Engineer: The target is the Glu S. griseus protease inhibitor from Momordica charantia, and the binder is an antibody Fv.

Target sequence: SQCQGKRSWPQLVGSTGAAAKAVIERENPRVRAVIVRVGSPVTADFRCDRVRVWVTERGIVARPPAIG

Starting Fv: VH: QVQLVQSGAEVKKPGASVKVSCKGSGYTFTIYVDHWVRQAPGQRLEWIGEIISPSGNTKYNQKFKGRVTLTVDISASTAYMELSSLRSEDTAVYYCARIILSDDSGKEFDIWGQGTLVTVSS VL: DVVMTQSPLSLPVTPGEPASISCRSSQSLLDDDDINYLNWYLQKPGQSPQLLIYGASKRYSGVPDRFSGSGSGTDFTLKISRVEAEDVGVYYCMQEMYIPYTFGQGTKVEIK

Modelled complex:
């Protein structure tokens, strides 16, 4: 099925994960932002209700967040 | 050697503007966040704002709203902070602090410039 | 603004002895994913600040293991297990969760 609402947040790279999560969930209330450390193993599935926010060890967003 | 070099000390009169530069070297281009922080004599560190390269996105401490502008020249690896309508209370050492993100390892580097003394006196 | 309060503000130490610095924030710095947005910096005399600890407890690259951070939420501690002469300076905690980011008052560590 098609994912609804805003799908990516490239402007959030360099923000803290906490700030990014707040923006993402406000701008698309259908998704949950999940903070993940760069290099962590994750499931290979695709979900329209999830945005993985990849952060450095310090908690800084390292990649453009997007639905998946 | 990764380093940040800031422009030299400035003496300004009240009401003037100052523009401080912060040039990085010793690393290849990636995503980086420049924080600007100042320290008045005998006072704690105070965050002014941040600018993210390459997007150009900024966030500012509301205390400085309307008086501070952060910019970057990505090709020169140089960030700039301009502070206008200077007051004697703006006398401080101004630091740039750069967080350099590596998108392949999840590591970051946290580097500070040497500081730039700005003196505002009548 | 989140208020960061350090204790003590002055800490004279004898080399080889431990030192402990407290930092309290007026709001929790722990997010829903268990990240604490709390950093510790050392500003040695005449130098710019340098990062020691991030995420409340993680040592920045190149920082000796005599430095350790602990705590969560609103209460944080920096410990130096055996103070060396090169450790003198002012230590700042800083919160990185709420804009504007804010620093503690600083703790001056000096040799007595």
């Amino acid at each position: 099925s098609q994912c609804q609402g805003k799908r990516s947040w490239p402007q959030l790279v360099g923000s803290t994960g906490a700030a990014a999560k707040a923006v993402i969930e406000r701008e698309n209330p259908r998704v949950r932002a999940v903070i993940v450390r760069v290099g962590s193993p994750v499931t290979a599935d695709f979900r329209c209700d999830r945005v993985r926010v990849w952060v450095t060890e310090r908690g800084i967003v390292a990649r453009p967040p997007a639905i998946g | 050697q990764v380093q940040l070099v800031q422009s030299g000390a400035e003496v300004k009169k009240p009401g003037a503007s100052v523009k401080v530069s912060c040039k990085g070297s010793g690393y290849t281009f990636t995503i980086y966040v420049d924080h600007w922080v100042r320290q008045a004599p005998g006072q704690r560190l105070e965050w002014i704002g941040e600018i993210i390269s390459p997007s150009g996105n900024t966030k500012y401490n509301q205390k400085f709203k309307g008086r501070v502008t952060l910019t970057v020249d990505i090709s020169a690896s140089t960030a700039y902070m301009e502070l206008s309508s200077l007051r004697s209370e703006d006398t401080a050492v101004y630091y740039c602090a750069r967080i350099i993100l590596s998108d392949d390892s999840g590591k970051e580097f946290d580097i500070w410039g040497q500081g730039t003394l700005v003196t505002v006196s009548s | 603004d989140v208020v960061m309060t350090q204790s003590p503000l002055s800490l004279p130490v004898t080399p080889g002895e431990p030192a402990s610095i407290s930092c309290r924030s007026s709001q929790s710095l722990l997010d829903d994913d268990d990240i604490n947005y709390l950093n510790w910096y050392l500003q040695k005399p005449g130098q710019s600040p340098q990062l020691l600890i991030y995420g409340a407890s993680k040592r920045y690259s190149g920082v000796p293991d005599r430095f350790s951070g602990s705590g969560s939420g609103t209460d944080f501690t920096l410990k130096i297990s055996r103070v060396e002469a090169e450790d003198v300076g002012v230590y700042y905690c800083m919160q990185e969760m709420y804009i504007p980011y804010t620093f503690g008052q600083g703790t001056k560590v000096e040799i007595k």

Where is the site?

Analyst: It spans target residues Gln11 to Ala19, part of the stretch from Arg32 to Val38, and Val55 to Arg63. Target residues have no prefix, while H: and L: mark the binder's heavy and light chains, each numbered sequentially. All structures and outcomes here come from computation, not measurement.

Engineer: Categorise H:D110E/L:D33A: affinity-enhancing, affinity-reducing or affinity-neutral.

Analyst: Predicted to be strongly affinity-enhancing, so it becomes the template, the best design so far, on which trials build. H:Glu110 keeps the aspartate's salt bridge to Arg58. L:Ala33 gives up a salt bridge to Lys21 but still rests against Ile35, and L:Glu96 gains a backbone hydrogen bond with Thr16. Neither substitution can be credited alone.

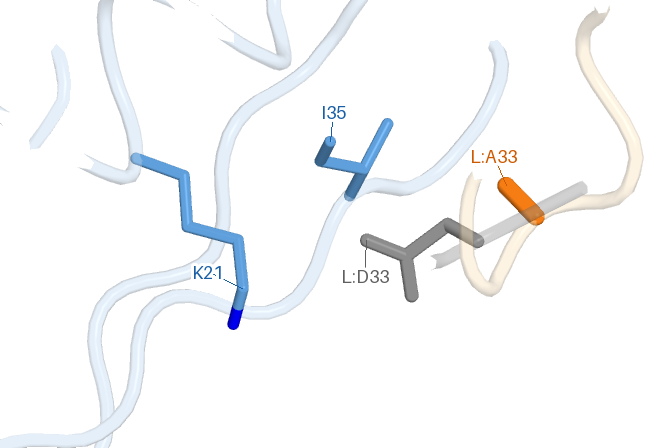
L:D33A beside Lys21 and Ile35, with the old side chain gray, the new one orange and target residues blue. The close-ups each come from a single predicted structure, whose polar contacts are dashed; the discussion ignores those that don't recur across predictions.

Engineer: So if I introduce H:L101T/L:M97I, does binding go down?

Analyst: Yes, predicted binding drops sharply. H:Thr101 meets Thr56 where the leucine made a hydrophobic contact with Ile60. L:Ile97 touches Ala18 as the methionine did, but L:Tyr37 loses its hydrogen bond to the Ala18 backbone. Either substitution could be responsible.

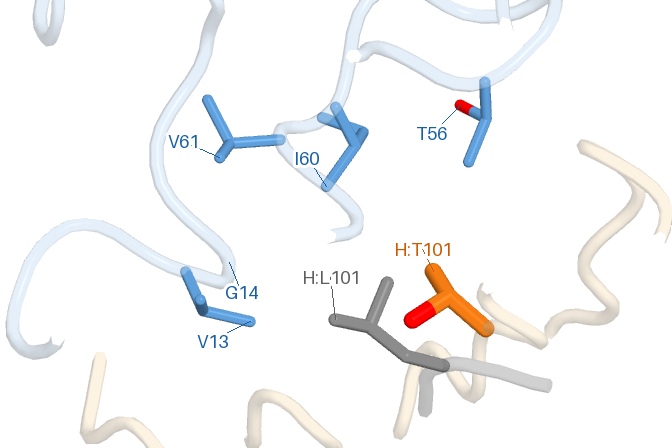
H:L101T with target Thr56 and Ile60.

Engineer: H:I52S: good idea or bad idea for binding?

Analyst: Neither, really. Modelled binding holds steady, and a tie leaves the template unchanged. The CDR-H2 isoleucine lies against Gly14, whereas serine only grazes Gln11 and Val13, so that packing seems dispensable.

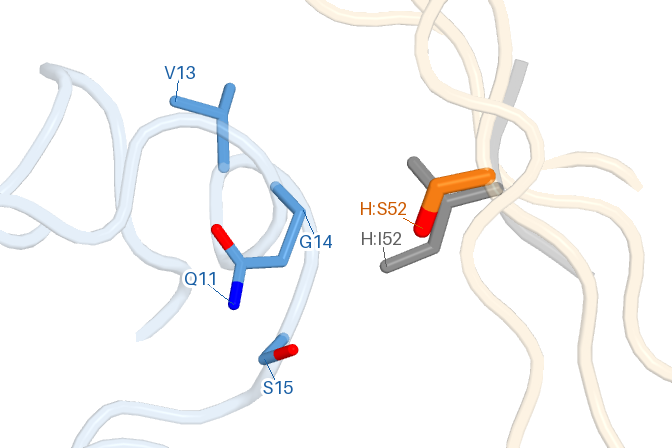
H:I52S with target Gln11, Val13 and Gly14.

Engineer: Does the H:S55L variant retain less affinity than the template?

Analyst: No, it is predicted to retain about the same. This CDR-H2 position trades contact with Gln11 for Pro10, and the larger hydrophobic side chain brings no evident advantage.

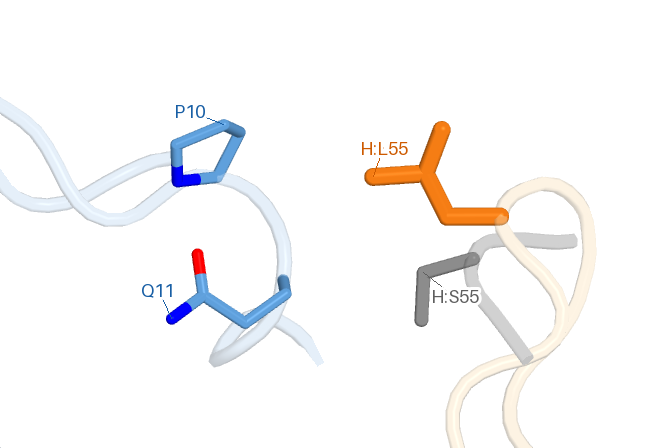
H:S55L with target Pro10 and Gln11.

Engineer: How would you categorise L:Y54G?

Analyst: Affinity-enhancing in the prediction, and it joins the template. The framework tyrosine hydrogen-bonds to Glu57 and leans on Glu57 and Arg58, while glycine makes no lasting contact. Lost contacts don't explain a gain, though the ring may crowd this target loop.

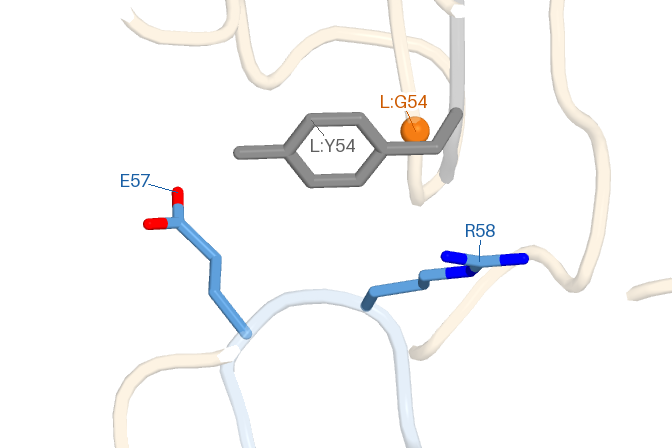
L:Y54G with target Glu57 and Arg58.

Engineer: If I introduce H:E108D, does binding go down?

Analyst: No, it is expected to hold steady. The shorter CDR-H3 acid keeps the hydrogen bond to Thr56 and forms a salt bridge with Arg58 in place of packing. Meanwhile L:Lys58 loses its salt bridge to Glu57, so the exchanges may cancel.

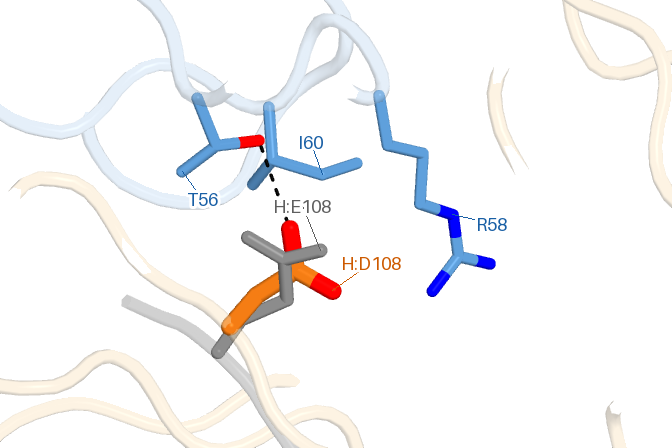
H:E108D with target Thr56, Arg58 and Ile60.

Engineer: Is H:I31N a good or bad idea?

Analyst: Neither; computed binding stays about level. The CDR-H1 isoleucine sits against Val13, which asparagine only brushes. That hydrophobic contact appears to contribute little.

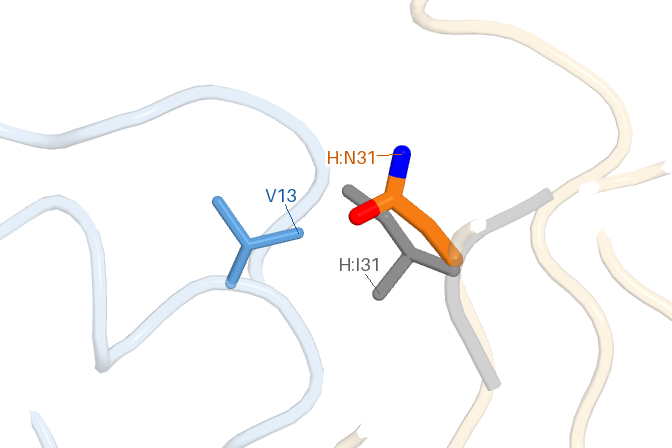
H:I31N with target Val13.

Engineer: Does L:M97W retain less affinity than the template?

Analyst: Yes, far less, as modelled. This CDR-L3 position still contacts Ala18, but L:Tyr37 loses both its packing against Thr16 and its hydrogen bond to the Ala18 backbone. The bulky indole probably disturbs the neighbouring fit.

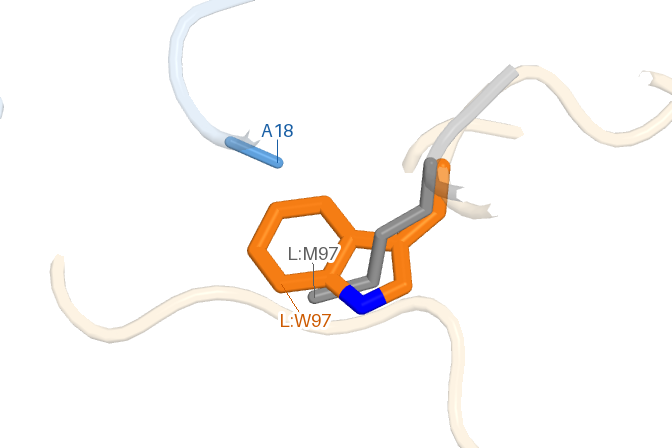
L:M97W with target Ala18.

Engineer: Categorise H:K59T.

Analyst: Predicted to be affinity-enhancing, and it is carried forward. The CDR-H2 lysine hydrogen-bonds to Ser15, whereas threonine has no stable contact with the target. The contacts don't account for the improvement.

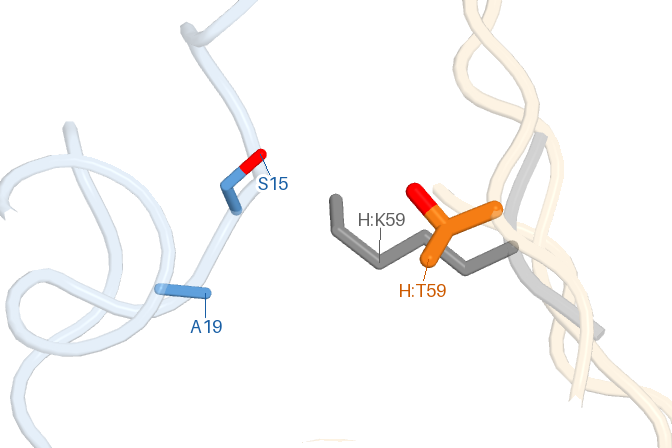
H:K59T with target Ser15 and Ala19.

Engineer: So with L:K58D/L:E96N, does binding go down?

Analyst: Yes, the predicted drop is large. In CDR-L2, L:Asp58 puts a negative charge near Glu57, where lysine made a salt bridge. In CDR-L3, L:Asn96 keeps the Thr16 contacts but loses the salt bridge to Arg58, and H:Glu110 loses its own as well. Broken charge pairing is the likely cause, though this trial cannot apportion it.

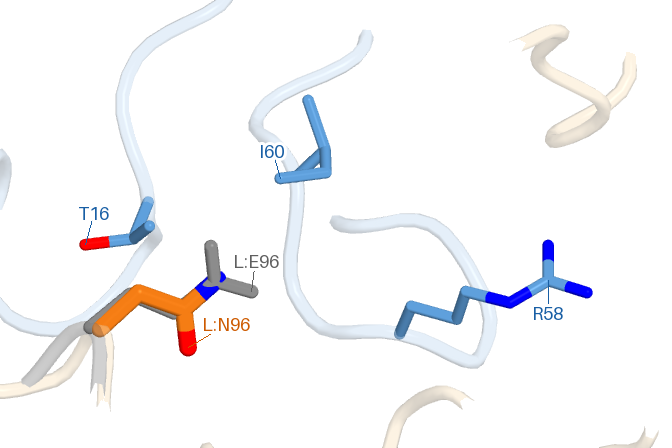
L:E96N with target Thr16 and Arg58.

Engineer: L:E96Q alone: good idea or bad?

Analyst: Bad idea; modelled binding drops. Glutamine still touches Thr16 but loses the backbone hydrogen bond there and the salt bridge to Arg58. Since it is nearly glutamate's size, the missing charge probably matters.

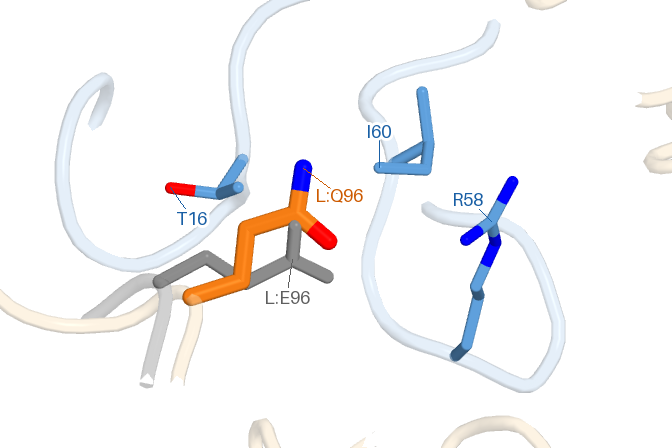
L:E96Q with target Thr16 and Arg58.

Engineer: Does the H:F29S variant retain less affinity?

Analyst: No, its computed affinity is about the same. Neither phenylalanine nor serine keeps contact with the target from this CDR-H1 position.

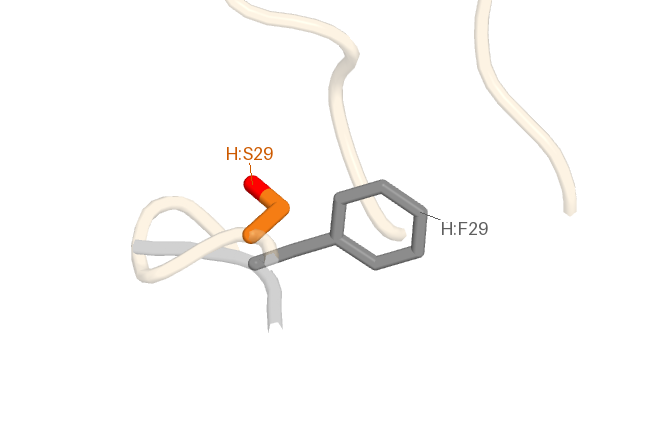
H:F29S, with no target residue near enough to draw.

Engineer: Categorise H:E108D, now on the template containing H:Thr59.

Analyst: Again affinity-neutral by prediction. Aspartate preserves the Thr56 contacts and swaps packing against Arg58 for a salt bridge. Nothing else shifts this time, which suggests the two acids are simply interchangeable.

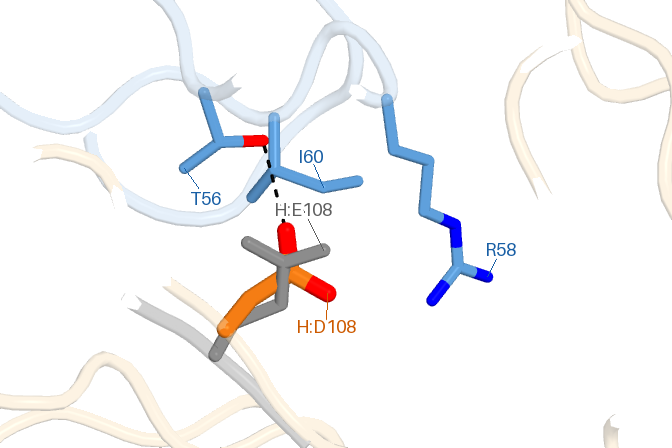
H:E108D with target Thr56, Arg58 and Ile60.

Engineer: If I introduce H:D104W/L:I35W, does binding fall?

Analyst: Yes, steeply in the prediction. H:Trp104, like the aspartate before it, hardly reaches the target. L:Ile35 in CDR-L1 fits against Arg37, Val55 and Gly59; tryptophan leaves Val55, spreads along Thr56 to Gly59 and hydrogen-bonds to the Arg58 backbone. L:Asp34 loses its backbone hydrogen bond with Arg37. Crowding by L:Trp35 is plausible, but that substitution isn't isolated.

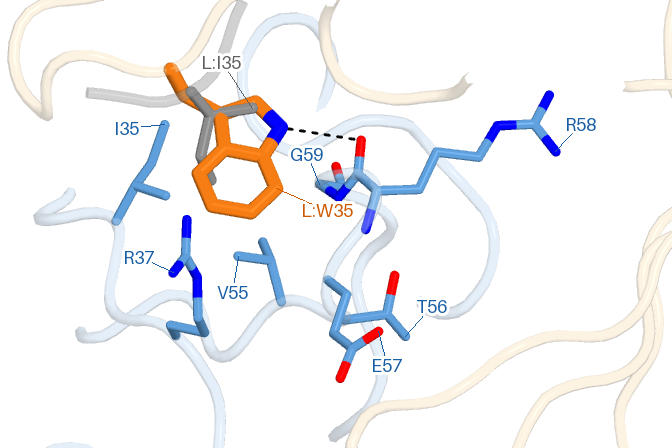
L:I35W with target Arg37 and Val55 through Gly59.

Engineer: H:D104R: good or bad for binding?

Analyst: Neither; expected binding is about unchanged. The CDR-H3 aspartate skims Val38, Ala62 and Arg63. Arginine settles against Arg63, where like-charge repulsion may offset the added contact.

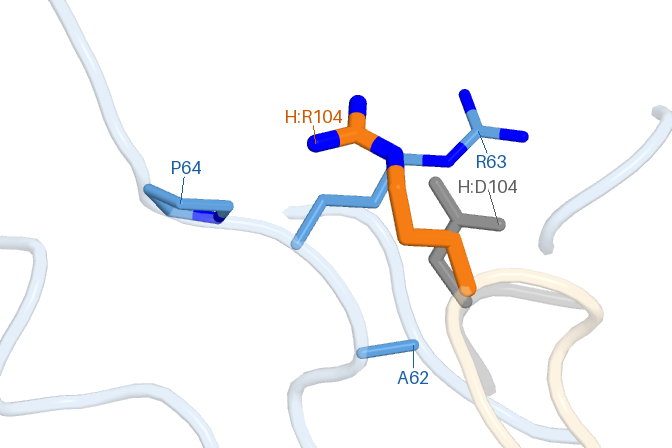
H:D104R with target Ala62, Arg63 and Pro64.

Engineer: Does L:M97I by itself retain less affinity than the template?

Analyst: Yes, it is predicted to retain less. Contact with Ala18 survives, but L:Tyr37 comes away from Gly17 and H:Glu108 from Arg58. With both isoleucine and tryptophan faring worse, methionine's flexible, unbranched shape seems to suit this spot.

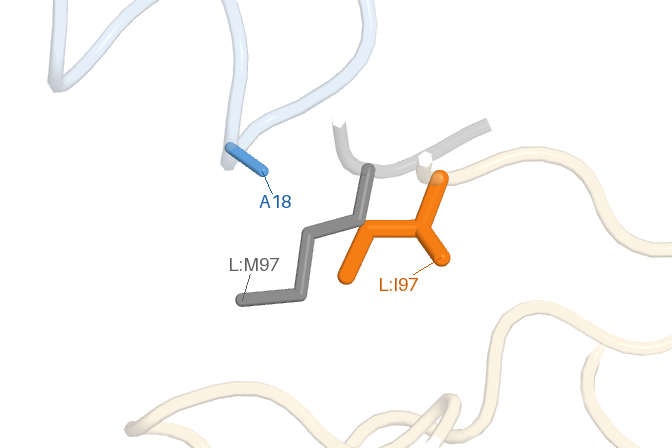
L:M97I with target Ala18.

Engineer: Categorise L:Y37T/L:Y101Q.

Analyst: Strongly affinity-reducing, as computed. L:Tyr37 in CDR-L1 covers Thr16, Gly17, Ala18 and Gly59 and hydrogen-bonds to the Ala18 backbone; threonine merely grazes Arg58. In CDR-L3, both L:Tyr101 and its replacement make only faint contact. That points to the loss of L:Tyr37, without separating the two substitutions.

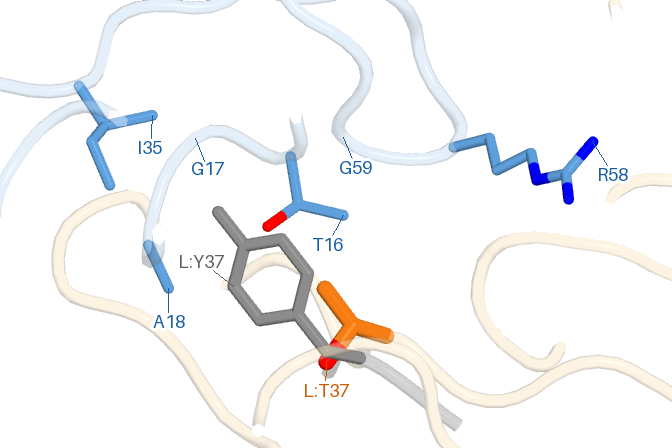
L:Y37T with target Thr16, Gly17, Ala18, Arg58 and Gly59.

Engineer: So if I introduce L:G55Y, does binding go down?

Analyst: Yes, modelled binding drops a long way. The CDR-L2 glycine scarcely meets Arg58, while tyrosine presses on Glu57 and Arg58 and hydrogen-bonds to Glu57. Elsewhere, heavy-chain packing against Gln11 and Thr56 is lost. As with L:Tyr54, a ring beside this loop may cost more than its contacts return.

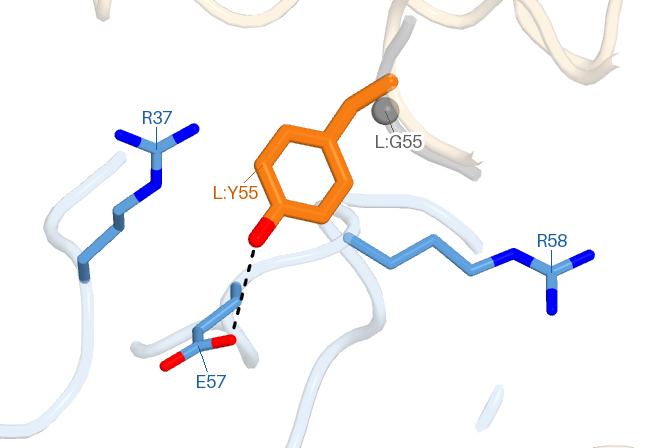
L:G55Y with target Arg37, Glu57 and Arg58.

Engineer: H:K107Y/H:E108D: good idea or bad idea?

Analyst: Neither, really. Predicted binding holds steady. In CDR-H3, H:Tyr107 just reaches Thr56, where lysine had no lasting contact, and H:Asp108 again keeps Thr56 and pairs with Arg58.

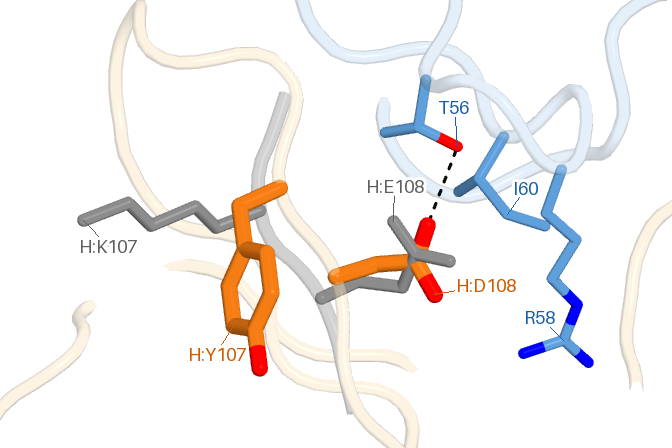
H:K107Y/H:E108D with target Thr56, Arg58 and Ile60.

Engineer: Which design comes out best overall?

Analyst: The one carrying H:K59T/H:D110E/L:D33A/L:Y54G. It is predicted to bind far better than the starting Fv, and its interface is modelled with confidence.

Final Fv: VH: QVQLVQSGAEVKKPGASVKVSCKGSGYTFTIYVDHWVRQAPGQRLEWIGEIISPSGNTTYNQKFKGRVTLTVDISASTAYMELSSLRSEDTAVYYCARIILSDDSGKEFEIWGQGTLVTVSS VL: DVVMTQSPLSLPVTPGEPASISCRSSQSLLDDADINYLNWYLQKPGQSPQLLIGGASKRYSGVPDRFSGSGSGTDFTLKISRVEAEDVGVYYCMQEMYIPYTFGQGTKVEIK

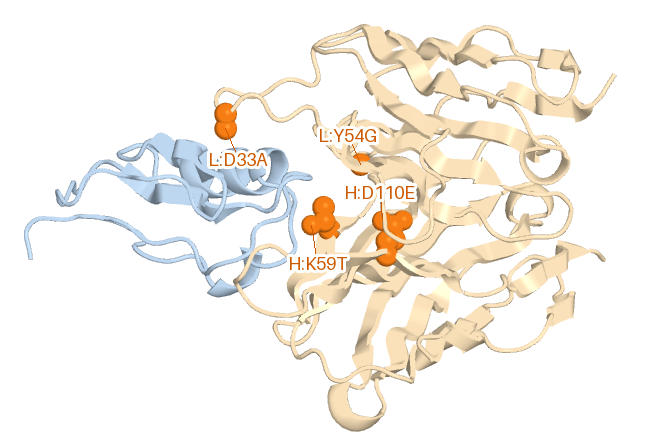
The final complex, with the target pale blue, the binder pale orange and side chains that differ from the start as orange spheres.

Engineer: What does this target want from a binder?

Analyst: The predictions favor complementary charges around Glu57 and Arg58: acids at L:96 and H:110 for the arginine, and lysine at L:58 for the glutamate. The evidence is clearest for L:Glu96, the only one of these changed alone. Either acid serves at H:108, hydrogen-bonding to Thr56.

They also favor a close fit from the light chain, with tyrosine at L:37 across Thr16 to Ala18, flexible methionine at L:97 against Ala18, and a compact hydrophobic residue at L:35 against Val55. The cases for L:37 and L:35 rest on paired substitutions. Positions H:29, H:31, H:52, H:55 and H:104 tolerate the single changes tried, and threonine is preferred to lysine at H:59.

The things to avoid are neutralising L:Glu96, placing an acid beside Glu57, and putting branched or bulky side chains at L:97. At L:54 and L:55, the predictions favor glycine over tyrosine, even though the ring touches more of the target.